The starting design is an antibody Fv modeled against the helical surface of a bacterial four-helix bundle protein. All structures and binding effects here are computed estimates, and none has been tested by experiment.

The target sequence is: MSGPDPPIAGPIHSYRDLRVWQQAMTLAEACYRITRQFPKEELYGMTSQIRRAAASVPANIAEGRGRESRGEYIQFLRVAQGSLKELETHLILSHRITLTSVENVEPLLTQCEAVGKMLRALIRSLESGRK

The starting design is: VH: EVQLQQSGPELVKPGASVKMSCKASGYDFLFSLMHWVKQKPGQGLEWIGYIDPEDGKTKYNEKFKGKATLTSDKSSSTAYMELSSLTSEDSAVYYCARLYLGPYWGQGTLVTVSA VL: DIVMTQSPATLSVTPGDRVSLSCRASQSISLYLHWYRQKSHESPRLLIKYATVLESGIPSRFSGSGSGSDFTLSINSVEPEDVGVYYCQNVFEAPFTFGSGTKLEIK

This is the structural model for those sequences.
């Protein structure tokens, strides 16, 4: 048995192998689940706002990974950071106005923190020239 | 700084009850679940349940329903656990813990059940 | 209840070794797994949250991998201070069960 190991993840699928993208997708799924519990009057209000911000995080990570330059990659990761902060704000507000409870919001905010940490680490690595 | 200060060790007789406390400081007590975890000497960790201090809702591990009762006091930022009908199987260290936002564990309360 | 199975039960190593600790869930828990280390006579300390995210203040020699039902905690160069019992915990749904632990010892 000789020769290289087969590739686990090629360049074509690289963003799907990113742990931060996987975490952001899991967060978005959780946000969709929780907002199903919101009153119907919020369908085009807080529900829509949370779902849009949540989906934007992994979308911008994937968009940035597909760019040719490191500078463009970083720019999209920064947009993802902005979407994440928007999401955090909507979740906090949803709790403060009693649309949801600590049981629902605390885990989501914890996942937001985890994704935020990963985004910061990735950006710092790209800025220092490390991979 | 987050701190969870638990009440001191308890030596109790079989059949009695014990109520221990966990005083929280350094964070907003009402915006985090308080979890409780059991550890028998030399053994692993068992999740007992949590309380939402904002509304008093609890969730219990079925194994501990009827054994453990979780309550909290908003004004003192203190969570409580009462263990009833004590047996030697209840001898353990009991931790209160914040598991999600900024995880932190109390120092533990040793409960010893002895005739 | 979701059963968390850890292996090996005990792992004896030499400082500098790379080690891997296994945790398997009885059903998929996605990325909803936490790793803790408990030193003798201390409270547990969170190392890794959500399977792969290093907790603040934890040395970078620790890393986590896996998703679904199979998870690994790796220490790329064990230090003497890493002695203790390592637990995984299901944070997917209540009851938030722990594994039985892996005891890490230094030879």

Numbering runs sequentially along each chain rather than by an antibody scheme. Binder residues are marked VH or VL, and unmarked residues belong to the target.

VH covers the stretch from His95 to Thr110, with CDR-H1 and CDR-H3 converging on Glu106. VL bridges two helices, reaching Arg19 to Thr26 on one and Pro107 to Met118 on the other. Each candidate is compared with the parent sequence, meaning the best design so far, which is initially the starting design.

The first candidate changes VH serine 32 to asparagine and is predicted to bind far worse. In the parent, this CDR-H1 serine hydrogen-bonds to Glu106. Asparagine can also donate a hydrogen bond, so its extra bulk or different geometry may be the problem. The mutant has no reliable modeled placement, which leaves only the old contacts to reason from.

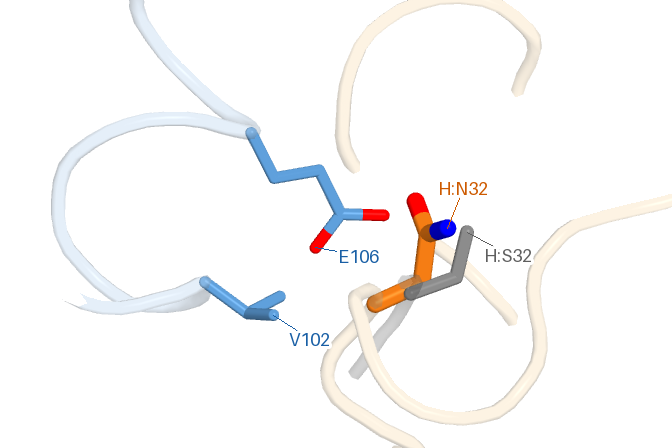
VH serine 32 to asparagine is overlaid on the parent's pose near Val102 and Glu106, with the old side chain gray, the new one orange and target residues blue. Dashes in these pictures mark polar contacts in a single prediction; the discussion ignores those that don't recur across predictions.

Next come VH leucine 30 to isoleucine, VL tyrosine 32 to alanine and VL glutamate 55 to asparagine. Predicted affinity falls sharply, and the complex becomes uncertain. VH Leu30 and VL Glu55 only graze the target, whereas VL Tyr32 rests against Thr26 and Gln111 and hydrogen-bonds to the latter. Losing that ring is the likeliest cause, though it is not tested alone.

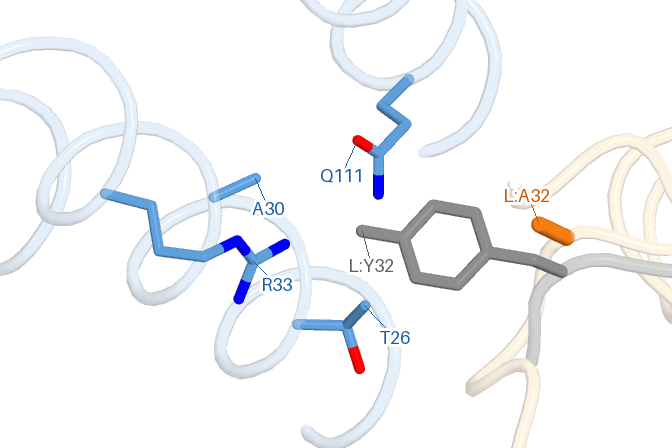
VL tyrosine 32 to alanine is overlaid on the parent's pose beside Thr26, Ala30, Arg33 and Gln111.

A candidate combining VH aspartate 52 to leucine, VH leucine 99 to threonine and VL threonine 52 to serine ranks far lower. It has no dependable pose. Of the original residues, only VL Thr52 engages firmly, lying against Arg19 and hydrogen-bonding to Gln23. Serine keeps the hydroxyl, so the contacts offer no clear culprit.

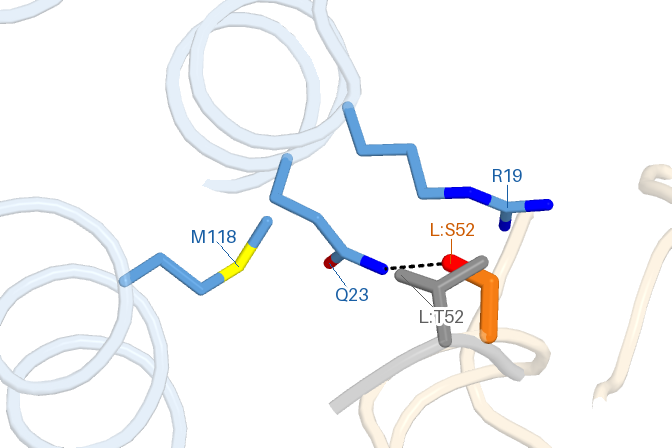
VL threonine 52 to serine is shown with Arg19, Gln23 and Met118.

Changing VH tyrosine 100 to phenylalanine, VL threonine 52 to aspartate and VL valine 53 to phenylalanine is predicted to be tolerated, with no real gain. VH Phe100 keeps Glu106 and Pro107 but loses Thr110. VL Asp52 adds a salt bridge to Arg19, and VL Phe53 adds Val115 to its neighbors Gln23, Ala114 and Met118. The hydrogen bond to Lys117 passes from VL Leu54 to VL Ser56. Gains and losses may cancel, and the parent stays.

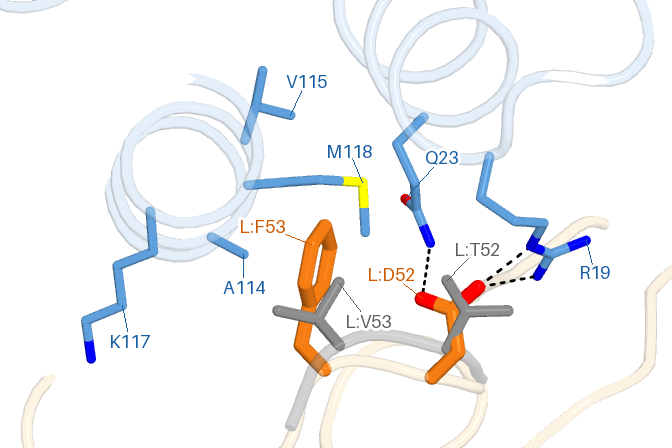
VL valine 53 to phenylalanine and VL threonine 52 to aspartate appear with Arg19, Gln23, Ala114, Val115, Lys117 and Met118.

With VH glycine 102 to asparagine, the design scores far below the parent sequence. This CDR-H3 glycine only brushes Glu113, yet the mutant cannot be placed with confidence. Glycine needs little room and permits unusual backbone angles, and the loop may depend on either property.

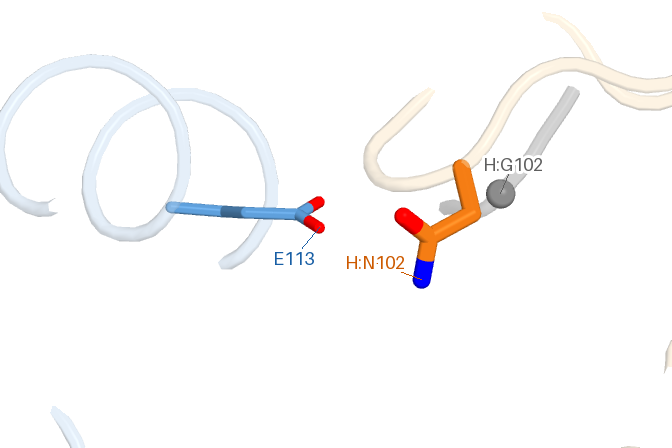
VH glycine 102 to asparagine is overlaid on the parent's pose next to Glu113.

Together, VH leucine 33 to lysine, VH tyrosine 100 to arginine and VH leucine 101 to asparagine are predicted to be severely damaging. No trustworthy complex emerges. In the parent, VH Leu33 covers Val102 and Glu103, VH Tyr100 covers Glu106, Pro107 and Thr110, and VH Leu101 covers Glu106, Leu109 and Thr110. The glutamates might seem to invite positive charges, but this patch probably needs nonpolar packing more.

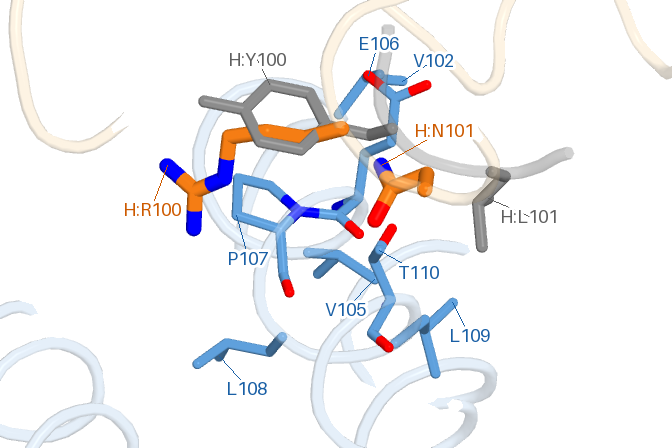
VH tyrosine 100 to arginine and VH leucine 101 to asparagine are overlaid on the parent's pose near Val102 and Val105 through Thr110.

The next candidate carries VH tyrosine 50 to methionine, VH leucine 101 to lysine and VL serine 56 to arginine. It ranks much lower, and its pose is unresolved. Methionine cannot reproduce the hydrogen bond from VH Tyr50 to Glu103, lysine would bring charge against Leu109, and arginine might repel Lys117. Any of these could contribute.

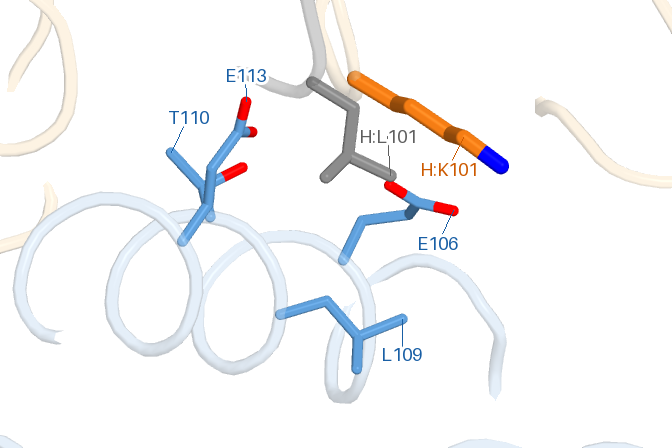
VH leucine 101 to lysine is shown among Glu106, Leu109, Thr110 and Glu113.

VH leucine 99 to phenylalanine is predicted to bind better, and this candidate becomes the parent sequence. Neither side chain makes steady contact with the target, but other contacts shift. VH Leu101 trades Glu106 for Glu113, VL Leu31 reaches Thr26, and VL Tyr32 exchanges its packing against Thr26 for a hydrogen bond to that residue's backbone. The larger ring may act indirectly, by adjusting how the loops sit.

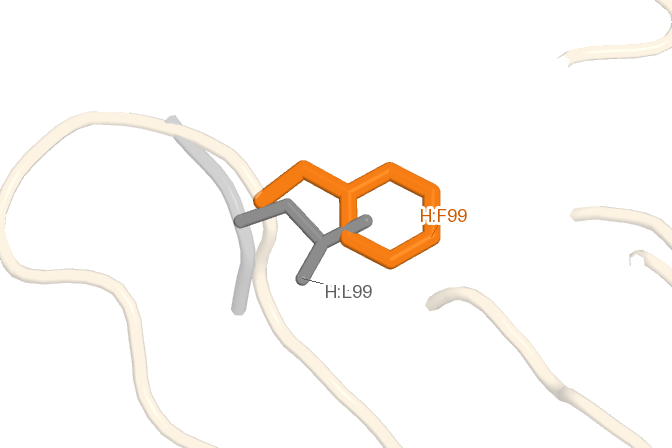
VH leucine 99 to phenylalanine is shown with no target residue close enough to draw.

Predicted affinity falls steeply when the new parent receives VH glutamate 54 to lysine. The CDR-H2 glutamate hydrogen-bonds to His95, and the mutant finds no convincing pose. Lysine cannot accept that bond and would put positive charge near Arg96, which plausibly explains the loss.

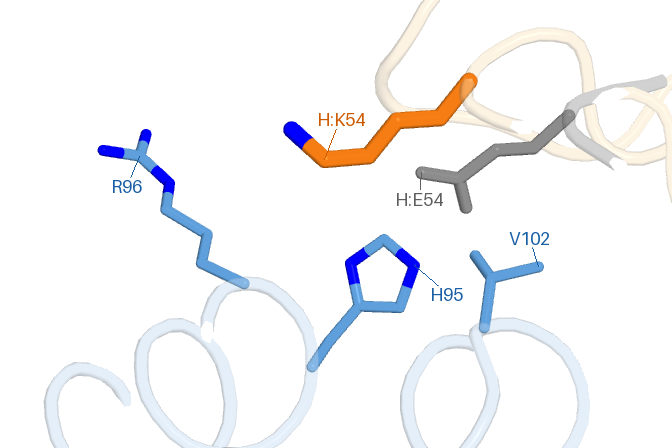
VH glutamate 54 to lysine appears beside His95, Arg96 and Val102.

Combining VH leucine 33 to phenylalanine, VL tyrosine 32 to arginine and VL tyrosine 50 to tryptophan gives a candidate that scores far lower. Its placement is unreliable. All the replaced residues are well engaged, notably VL Tyr50, which lies against Thr110 and Gln111 and hydrogen-bonds to the Pro107 backbone. Larger or longer side chains may not fit, but their effects cannot be separated here.

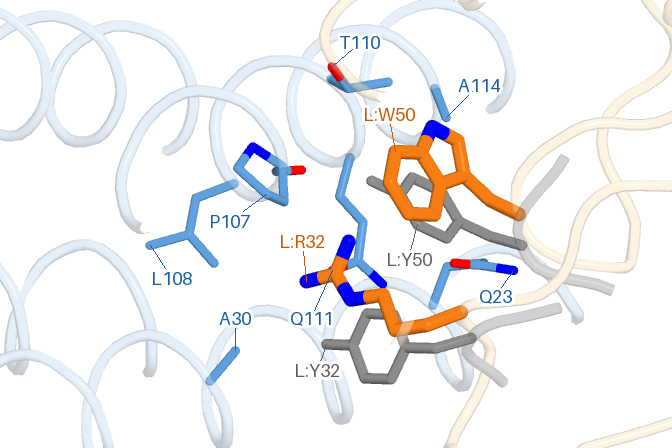
VL tyrosine 32 to arginine and VL tyrosine 50 to tryptophan are overlaid on the parent's pose near Gln23, Ala30, Pro107, Thr110, Gln111 and Ala114.

On its own, VL tyrosine 32 to leucine is predicted to bind much worse. The tyrosine links two helices by hydrogen-bonding to the Thr26 backbone and to Gln111. Leucine offers neither those bonds nor a flat ring, and no firm pose results. Hydrophobicity alone appears insufficient.

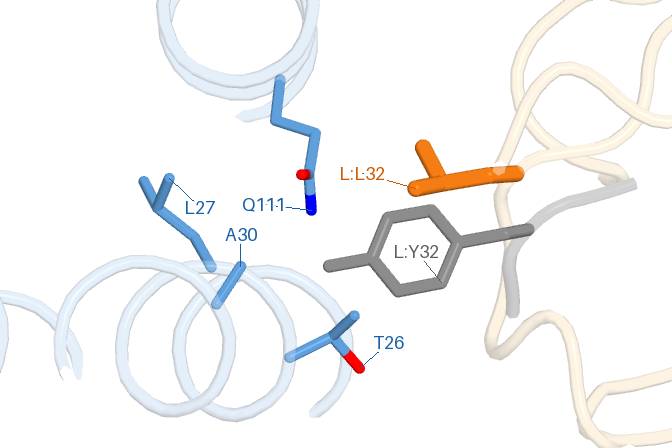
VL tyrosine 32 to leucine is shown with Thr26, Leu27, Ala30 and Gln111.

VL tyrosine 32 to arginine, now by itself, also ranks far lower and leaves the complex uncertain. Arginine can donate hydrogen bonds, but it is flexible and charged, and Arg33 lies nearby. Taken with the alanine and leucine variants, this suggests that the site needs a rigid ring with a polar tip.

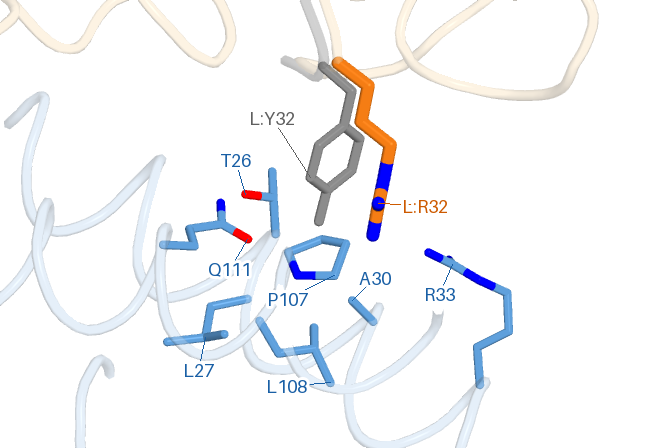
VL tyrosine 32 to arginine is overlaid on the parent's pose near Thr26, Leu27, Ala30, Arg33, Pro107 and Gln111.

Another candidate introduces VH serine 32 to glutamine, VH tyrosine 100 to tryptophan and VL serine 30 to asparagine. The set is predicted to be highly damaging, with no credible pose. VL Ser30 is peripheral, but both VH mutations add bulk around Glu106. Crowding would fit the earlier asparagine result at VH position 32, although no mutation is isolated.

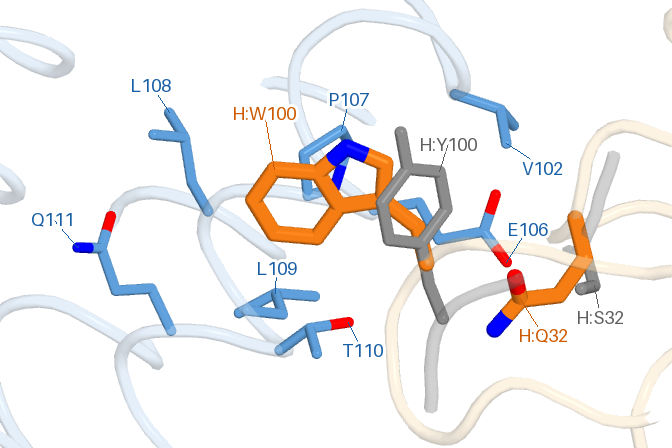
VH tyrosine 100 to tryptophan and VH serine 32 to glutamine are overlaid on the parent's pose near Val102 and Glu106 through Gln111.

For VL tyrosine 50 to isoleucine, predicted affinity falls a long way. The mutant's position is unclear. Isoleucine could in principle keep the parent's backbone hydrogen bond to Gln23, but it has no hydroxyl for the Pro107 backbone and no ring to lay across Thr110 and Gln111. Those side-chain contacts probably matter.

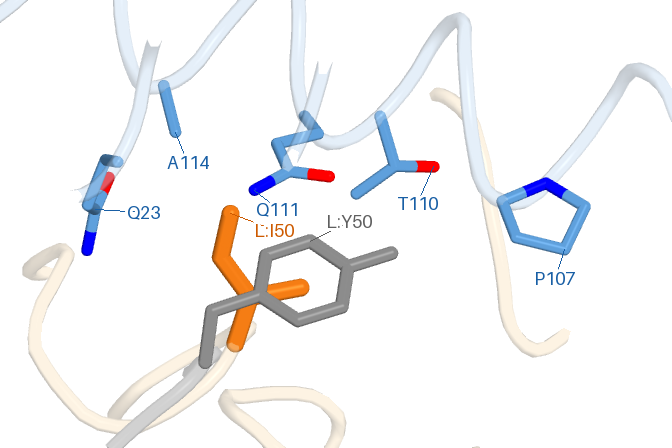
VL tyrosine 50 to isoleucine is shown with Gln23, Pro107, Thr110, Gln111 and Ala114.

The combination of VH aspartate 52 to asparagine, VH tyrosine 100 to phenylalanine and VL lysine 49 to valine scores far above the parent sequence, and all three are carried forward. VH Asp52 rests against Val102, whereas the asparagine hydrogen-bonds to Glu103, a bond that VH Tyr50 gives up. Replacing an acid with a neutral donor beside a glutamate may relieve repulsion.

VH Phe100 again keeps Glu106 and Pro107 without Thr110. The VL framework lysine skims Glu113 and Ala114, and its replacement only skims Thr110. Elsewhere, VH Leu101 returns from Glu113 to Glu106, and VL Leu54 loses its backbone bond to Lys117. The asparagine is an appealing explanation, but the credit belongs to the set.

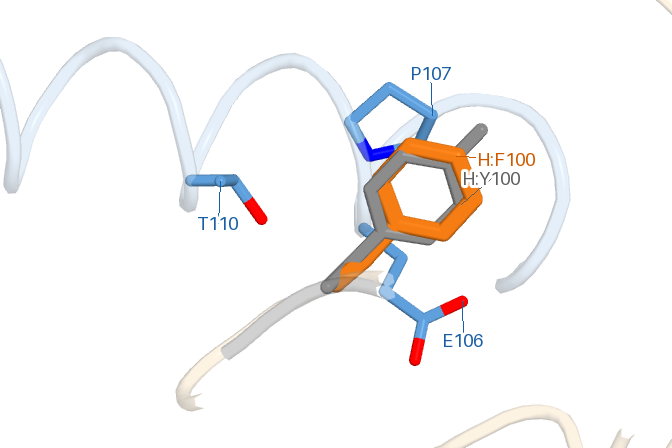
VH tyrosine 100 to phenylalanine is shown against Glu106, Pro107 and Thr110.

With VH serine 32 to glycine, VL threonine 52 to aspartate and VL phenylalanine 92 to tyrosine, the candidate ranks about level, so the parent is kept. Glycine loses the hydrogen bond to Glu106, while VH Arg98 gains a salt bridge to it. Small size may therefore matter more than the hydroxyl at VH position 32. VL Asp52 again pairs with Arg19, and VL position 92 stays clear of the target. Possibly offsetting the gains, VH Asn52 loses its bond to Glu103 and VL Tyr32 its bond to Thr26.

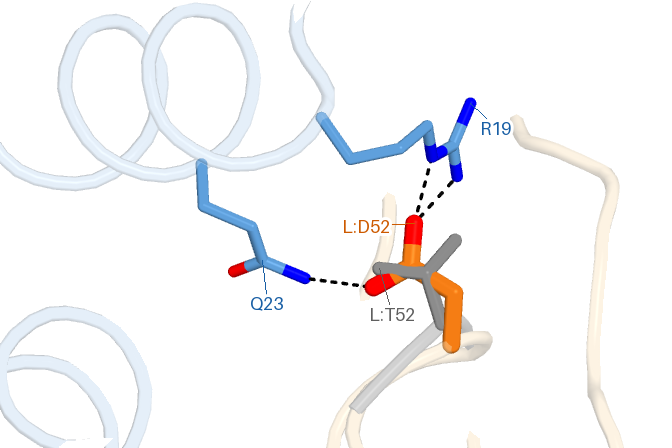
VL threonine 52 to aspartate appears with Arg19 and Gln23.

VH leucine 33 to methionine leaves predicted affinity essentially unchanged and is not retained. Methionine keeps the packing against Glu103 and the backbone bond to Glu106 but loses Val102, while VL Ser56 gains a hydrogen bond to Lys117. A flexible nonpolar side chain of similar size seems an adequate substitute.

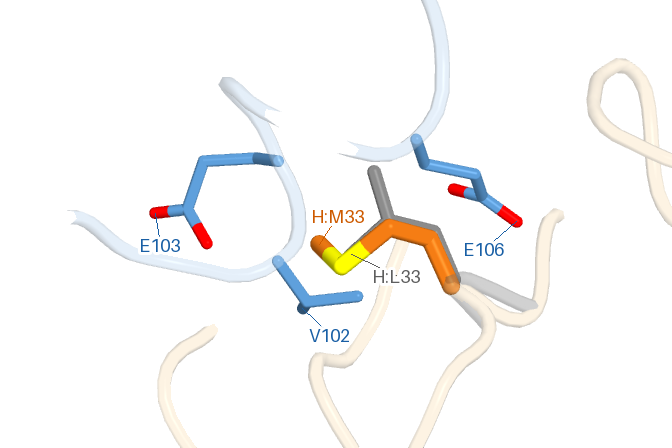
VH leucine 33 to methionine is shown beside Val102, Glu103 and Glu106.

The best design overall carries VH aspartate 52 to asparagine, VH leucine 99 to phenylalanine, VH tyrosine 100 to phenylalanine and VL lysine 49 to valine. It is predicted to bind far better than the starting design, and its interface is modeled with confidence.

Its sequence is: VH: EVQLQQSGPELVKPGASVKMSCKASGYDFLFSLMHWVKQKPGQGLEWIGYINPEDGKTKYNEKFKGKATLTSDKSSSTAYMELSSLTSEDSAVYYCARFFLGPYWGQGTLVTVSA VL: DIVMTQSPATLSVTPGDRVSLSCRASQSISLYLHWYRQKSHESPRLLIVYATVLESGIPSRFSGSGSGSDFTLSINSVEPEDVGVYYCQNVFEAPFTFGSGTKLEIK

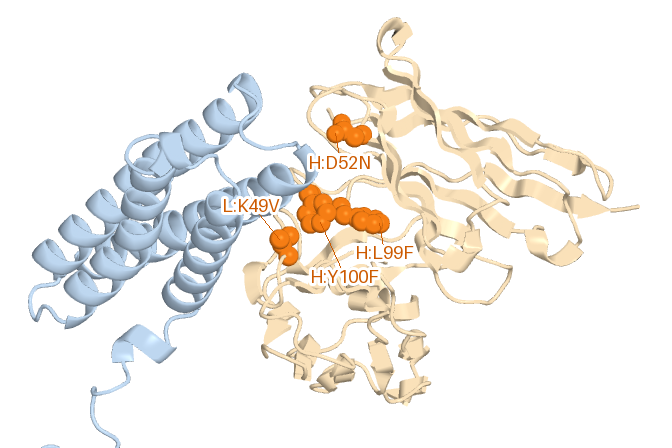
The whole final complex is shown with the target pale blue, the binder pale orange and the side chains that differ from the start as orange spheres.

On the VL side, the predictions favor tyrosines at positions 32 and 50, where rings pack around Gln111 and hydroxyls can reach the target's backbone. VL position 52 accepts threonine or aspartate facing Arg19 and Gln23, while a nonpolar VL residue 53 covers Ala114 and Met118.

On the VH side, they favor nonpolar packing from Val102 to Leu109, supplied by leucine or methionine at 33, phenylalanine or tyrosine at 100 and leucine at 101. They also favor a small residue at VH 32, glutamate at VH 54 facing His95, glycine at VH 102 and phenylalanine behind the interface at VH 99. VH Asn52 facing Glu103 and VL Val49 are supported only as part of a combination.

The predictions argue against replacing either VL tyrosine, enlarging VH position 32 or 102, or reversing the charge at VH 54. Less directly, they discourage polar or charged replacements for the nonpolar VH contacts. An added salt bridge is no guarantee of progress, since the candidates that pair an aspartate with Arg19 only match their parents.